The binder covered a mostly helical surface of a DUF357 domain-containing protein, where aromatic side chains and small glycines lay among polar and charged residues. It was a 93-residue minibinder that met this surface with two helices. All structures and binding effects described here were computed, and none was measured.

Target sequence: MNETDRIKKDVALFEDSIAELETLSLDGNEEKVVDNAKRYYEDTKYYLKKGDFFTAFGCINYAHGLVDGLKSTSNIIQTIKMDKR

Starting binder: GEEERRRIRERLRELWVGMEGLLDLLADAVKASAKKAGLSEDGIMETIMIFIKKVIERVVEAKGEMYGLLDEEVEELIEALVERERERLKARQ

Folding the sequences together gives this model.
């Protein structure tokens, strides 16, 4: 899988991941982390258009890292578990 | 080869330097959440470093896979960046 295909796949995965979070009631600090992650997601699209794939790939993986970090140690994981039966 | 892998590691370090201010925003958000949860100062720092390490691991491991870094090169870079961030956060107060 080349750089462009990998980045586009990660962009689509991020969109799914963030859509899940947006169905939940986040507190102000959790919202800041999500906003930061969304900002890197937008940067990913910007650098893709400029052909800077190294930077774009870094940005999208950083965005995923922020969301993954939030899910592993925050109240959002507990909320998701309670909603999933 | 080895020269190409060294060049990739250097570019990754440069990319990471450019992102340090944004890591400060993440650290601040995690700190606020940890304080709200009632964690001690040591617990707050530990929590921040858990988040930071996960971000570093995600980025470096993905780059290592994409660009062919050796496992030990990936591990060494992660460890270096985690320690760098810990020292930066201590200096920031």

In the starting model, the binder's first helix lay against target V33, Y40, F54, Y62 and L66. Its second helix followed the target from F54 to T73 and also reached E3 and R6. Each round tested a substitution in the current lead, initially the starting binder.

## Round 1: R58P

Binder R58, in the second helix, hydrogen-bonded to target N61, lay against H64 and G65, and formed a salt bridge with D68. Proline left the modelled interaction about as strong as before and was not kept.

P58 made no lasting target contact, and binder E65 lost its salt bridge to target R6. Binder L15 and L22 gained contacts with target T55 and N36, respectively, which may have offset the losses.

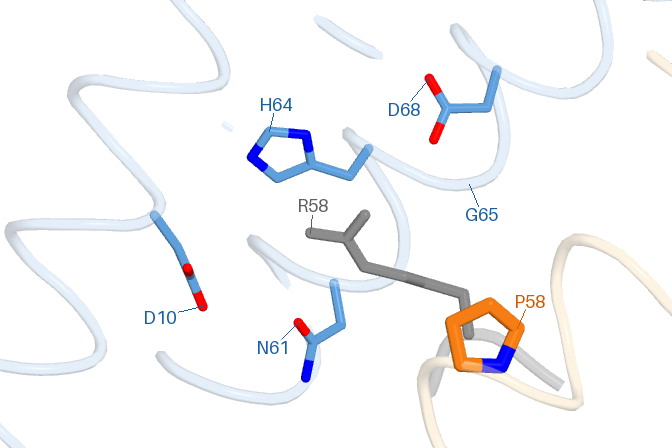
R58P is shown with the old side chain in gray, the new one in orange, and target D10, N61, H64, G65 and D68 in blue. Each close-up shows one of several predicted models, with close polar atoms joined by dashes; the text goes by what most predictions agree on, which may be fewer bonds.

## Round 2: Y67W

Farther along that helix, binder Y67 touched target F54 and hydrogen-bonded to E3. The modelled interaction got weaker with tryptophan, so tyrosine stayed.

The variant could not be placed reliably on the target. Tryptophan is bulkier and lacks tyrosine's hydroxyl, so it may have fitted poorly between target E3 and F54.

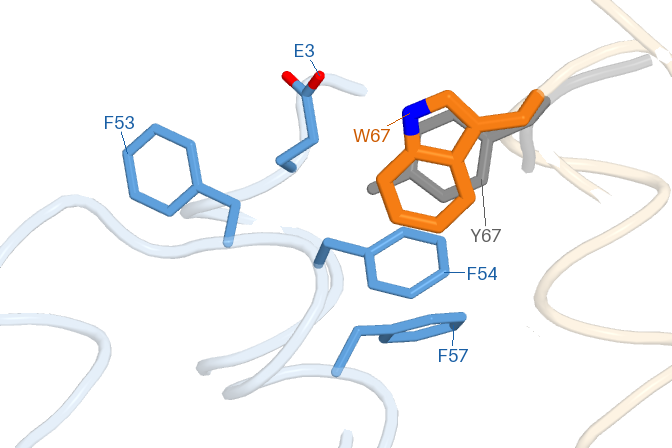
Y67W is shown with target E3, F53, F54 and F57.

## Round 3: K54R

Binder K54, in the second helix, rested against target S72. Arginine made no appreciable difference to the modelled interaction, and the current lead stood.

R54 hydrogen-bonded to target S72, while binder A62 lost contact with target N61. The new bond may have offered little over bonding to water.

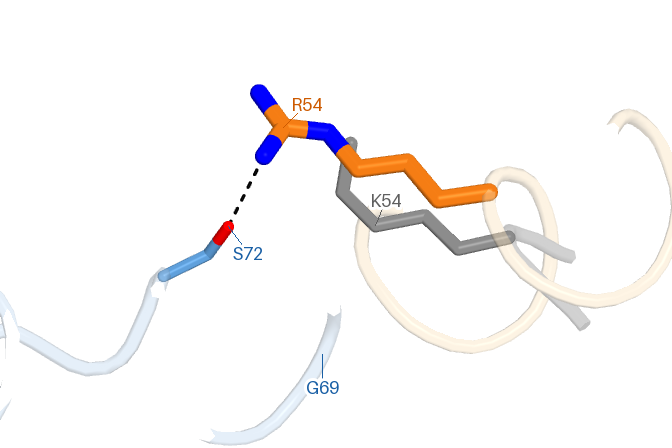
K54R appears beside target G69 and S72.

## Round 4: A62I

The small methyl group of binder A62, in the second helix, sat against target F57 and N61. Isoleucine weakened the modelled interaction and was dropped.

No dependable binding geometry emerged. A larger, branched side chain plausibly crowded a spot where the two proteins approached closely.

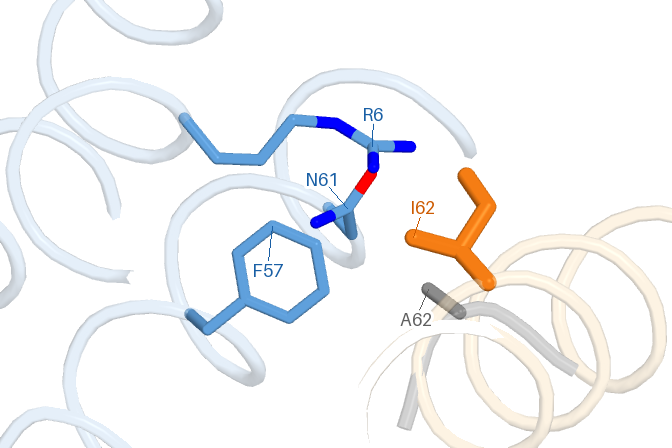
A62I is drawn with target R6, F57 and N61.

## Round 5: A62L

Leucine was next placed at binder A62, again facing target F57 and N61. The modelled interaction came out weaker, and alanine remained.

The binder's placement was again uncertain. Leucine suits helices better than isoleucine does, so the shared result suggested that size was the problem.

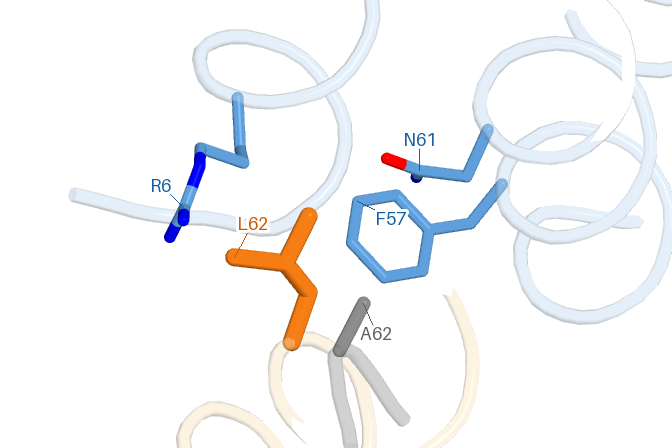
A62L is drawn with target R6, F57 and N61.

## Round 6: L15Q

Binder L15, in the first helix, leaned on target F54. With glutamine, the modelled interaction got much stronger, and this variant became the current lead.

Q15 kept the contact with target F54 and added a hydrogen bond to T55. Elsewhere, binder R11 formed a salt bridge with target D52, binder L22 reached target N36, and the backbone of binder A37 hydrogen-bonded to target K81. Binder A62 lost target N61. Glutamine probably suited this mixed patch by offering methylene groups to the aromatic ring and an amide to the threonine.

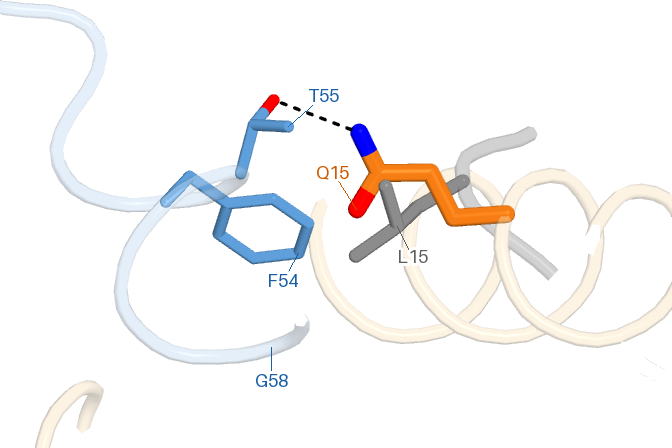
L15Q is shown among target F54, T55 and G58.

## Round 7: R58K

In the current lead, binder R58 touched target N61, hydrogen-bonded to H64 and paired with D68. The modelled interaction held steady with lysine, which was not carried forward.

K58 retained the salt bridge and lay against target H64 and G65, while binder M66 gained target N2. Either positive side chain apparently served here.

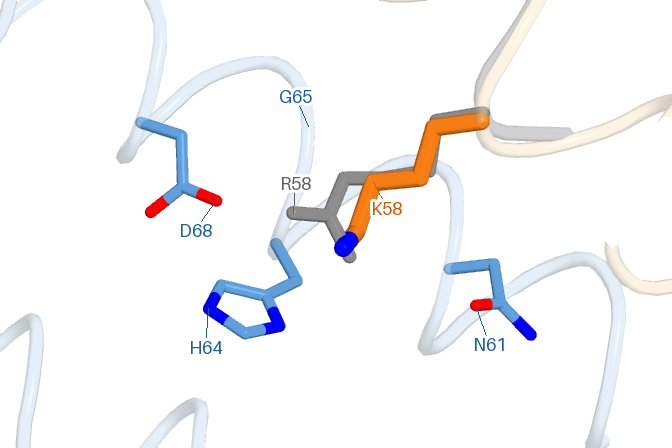
R58K appears with target N61, H64, G65 and D68.

## Round 8: S33E

Binder S33, in the first helix, only grazed target T73 and I77. Substituting glutamate left the modelled interaction essentially unchanged, and serine stayed.

E33 made fuller contact with both residues but came near the negative charge of target D27. Binder M19 lost a backbone hydrogen bond to target Y62, and binder L22 lost target N36. Repulsion and these losses may have cancelled the better packing.

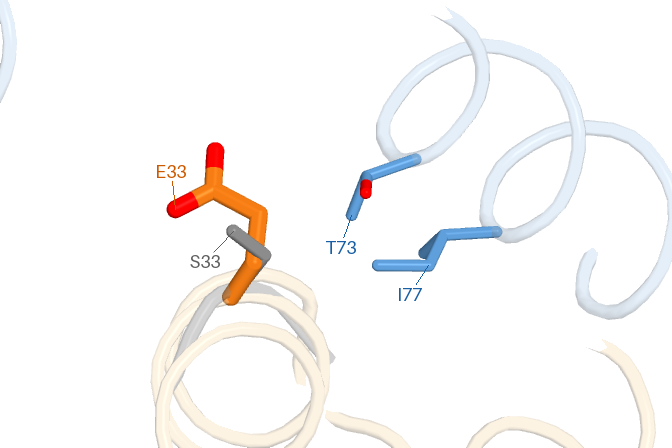
S33E is shown beside target T73 and I77.

## Round 9: M19L

Binder M19, in the first helix, lay against target Y40 and Y62, with a backbone hydrogen bond to the latter. Leucine gave a modelled interaction of similar strength and was not adopted.

L19 preserved all these contacts, and binder L39 gained one with target I80. The two hydrophobic side chains seemed interchangeable against these tyrosines.

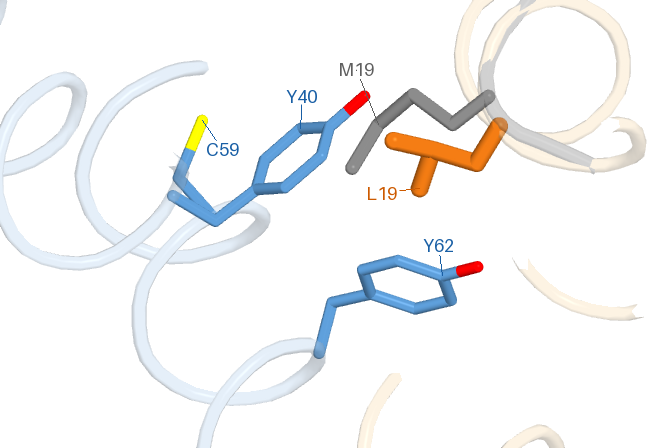
M19L is drawn with target Y40, C59 and Y62.

## Round 10: M66K

Binder M66, in the second helix, nestled against target E3, R6 and F57. Lysine made the modelled interaction weaker, so methionine was retained.

K66 still touched target E3 and F57 but no longer R6. Binder Y67 lost its hydrogen bond and packing with target E3, and binder M19 lost its backbone bond to target Y62. A positive charge near target R6 may have unsettled a patch better served by a nonpolar side chain.

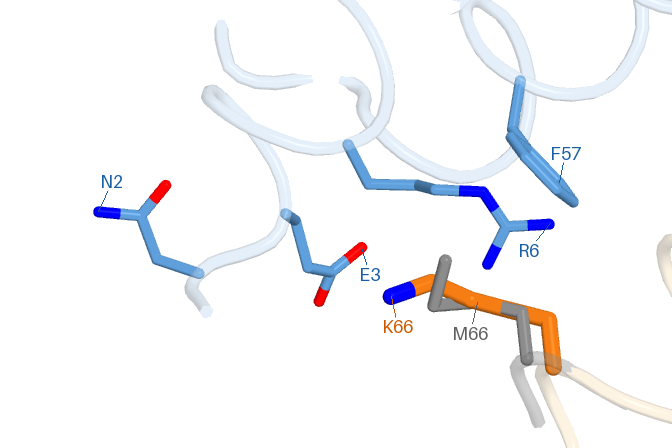
M66K appears among target N2, E3, R6 and F57.

## Round 11: R11S

Binder R11, in the first helix, touched target F54 and formed a salt bridge with D52. The modelled interaction was about the same with serine, and the current lead stood.

S11 kept the aromatic contact but lost the salt bridge, suggesting that this charge pair contributed little overall.

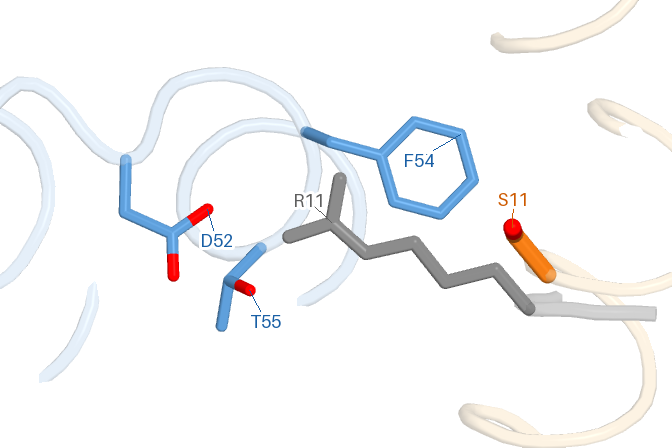
R11S is shown with target D52, F54 and T55.

## Round 12: R58M

Methionine replaced binder R58, which had contacted target N61, H64 and D68. The modelled interaction weakened, and arginine stayed.

M58 lay against target H64 and G65, with neither the hydrogen bond to H64 nor the salt bridge to D68. Comparison with lysine pointed to the missing charge, but proline had also lacked the bridge at no evident cost. That test used the starting binder, so the surroundings may have mattered. The contacts alone did not settle it.

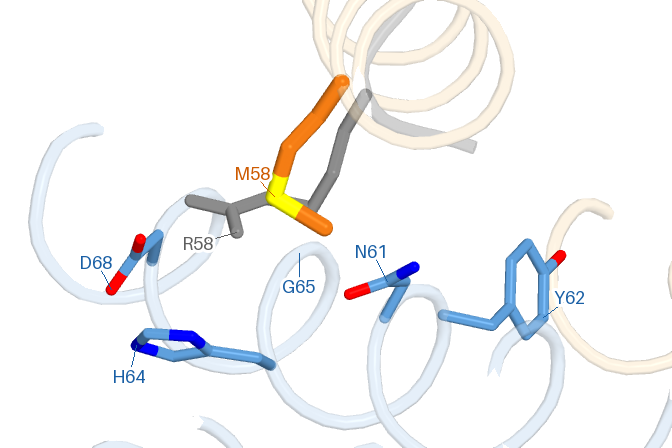
R58M is drawn with target N61, Y62, H64, G65 and D68.

## Round 13: M66Q

Binder M66, in contact with target E3, R6 and F57, was changed to glutamine. The modelled interaction got much weaker, and the substitution was discarded.

The predicted complex was too uncertain for its contacts to be read. Together with lysine, this neutral but polar replacement suggested that the site favored methionine's hydrophobic character.

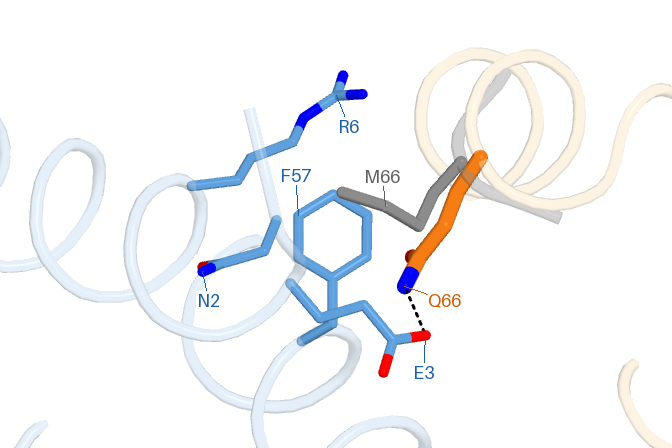
M66Q appears among target N2, E3, R6 and F57.

## Round 14: G43E

Binder G43, early in the second helix, had no persistent contact with the target. Glutamate strengthened the modelled interaction and joined L15Q in the current lead.

E43 reached target I80 and K84. Its long side chain probably extended the interface while placing a negative charge near the lysine. Replacing glycine may also have steadied the helix.

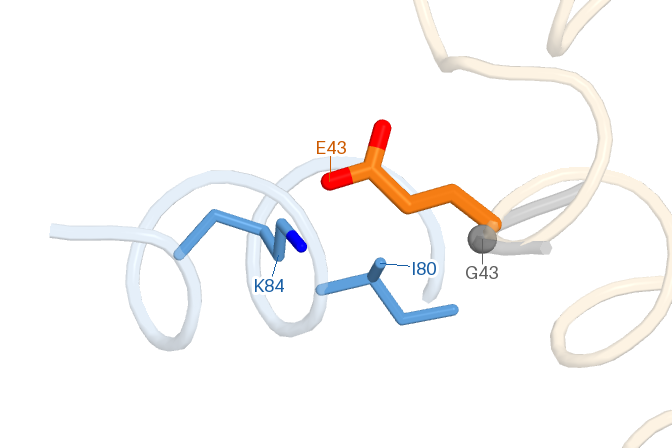
G43E is shown beside target I80 and K84.

## Round 15: F51I

Binder F51, in the second helix, covered target G69, S72, T73 and I76. The modelled interaction grew stronger with isoleucine, which was carried forward.

I51 kept all of these contacts except target S72. Binder L26 gained packing against target V33, G69 and L70, whereas binder T47 and R58 lost packing against target I80 and N61, respectively. Removing the bulky ring may have let the first helix settle closer.

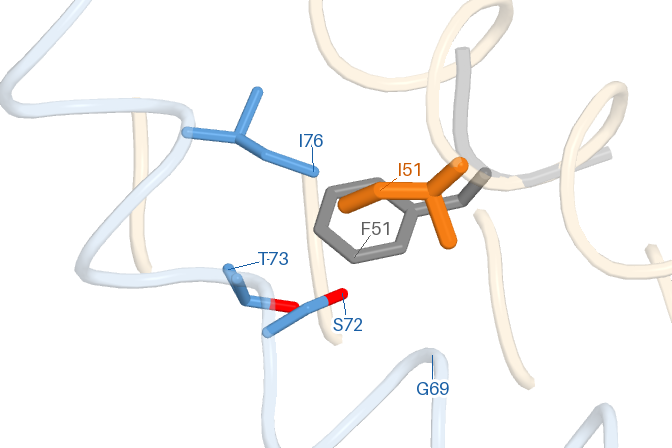
F51I is drawn with target G69, S72, T73 and I76.

## Round 16: L22G

Binder L22, in the first helix, contacted target N36, Y40, Y62 and L66. On substitution with glycine, the modelled interaction got stronger, and the variant took over as the current lead.

G22 only brushed target N36, Y62 and L66. However, the backbone of binder G18 now hydrogen-bonded to target Y40, and binder R58 and A62 regained packing against target N61. Binder W16 lost target Y62, and binder L26 lost target G69. Removing the side chain may have let target Y40 approach the backbone, outweighing glycine's usual cost in a helix.

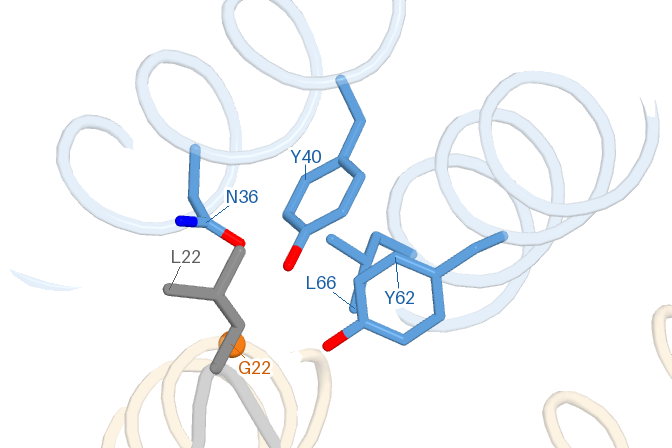
L22G appears with target N36, Y40, Y62 and L66.

## Round 17: K63F

Binder K63, in the second helix, lay along target F54, F57 and G58 and hydrogen-bonded to the backbone of F54. Phenylalanine brought no clear change in the modelled interaction and was not kept.

F63 touched the same residues without the hydrogen bond. Binder Q15 shifted from target F54 to G58 and now bonded to the backbone of T55. Binder R11 lost a hydrogen bond to target T55, while binder W16 regained target Y62. The new packing may have balanced the lost bonds.

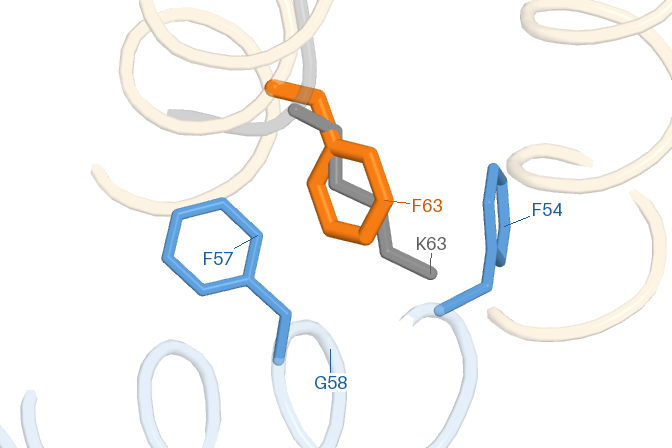
K63F is shown with target F54, F57 and G58.

## The resulting design

The best design overall came from round 16 and carried L15Q, L22G, G43E and F51I. Its modelled interaction was much stronger than that of the starting binder, and its interface was predicted with confidence.

Final binder: GEEERRRIRERLREQWVGMEGGLDLLADAVKASAKKAGLSEDEIMETIMIIIKKVIERVVEAKGEMYGLLDEEVEELIEALVERERERLKARQ

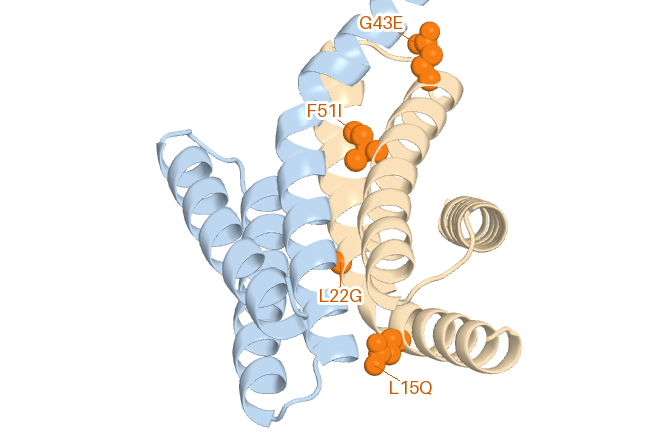
The whole final complex is shown with the target in pale blue, the binder in pale orange, and side chains that differ from the start as orange spheres.

The predictions favored a binder that covered the target's aromatic residues and bonded to their polar neighbors. Binder I8, R11, Q15, K63 and Y67 surrounded target F54, and glutamine at 15, which also bonded to target T55, gave the largest predicted gain. Hydrophobic binder residues at 19, 23, 55 and 59 covered target Y62, though only 19 was varied. Glutamate at binder 43 extended the interface to target I80 and K84, forming a salt bridge with the latter in the final model.

At several binder positions the models preferred the smaller option: glycine at 22, isoleucine at 51 and alanine at 62. They also favored nonpolar methionine at 66, tyrosine at 67, and arginine or lysine over methionine at 58, although proline was tolerated there in the starting binder. Positions 11, 19, 33, 54 and 63 accepted the alternatives tried without benefit. By these predictions, the main things to avoid were bulk at 62, polar or charged replacements at 66, tryptophan at 67 and methionine at 58.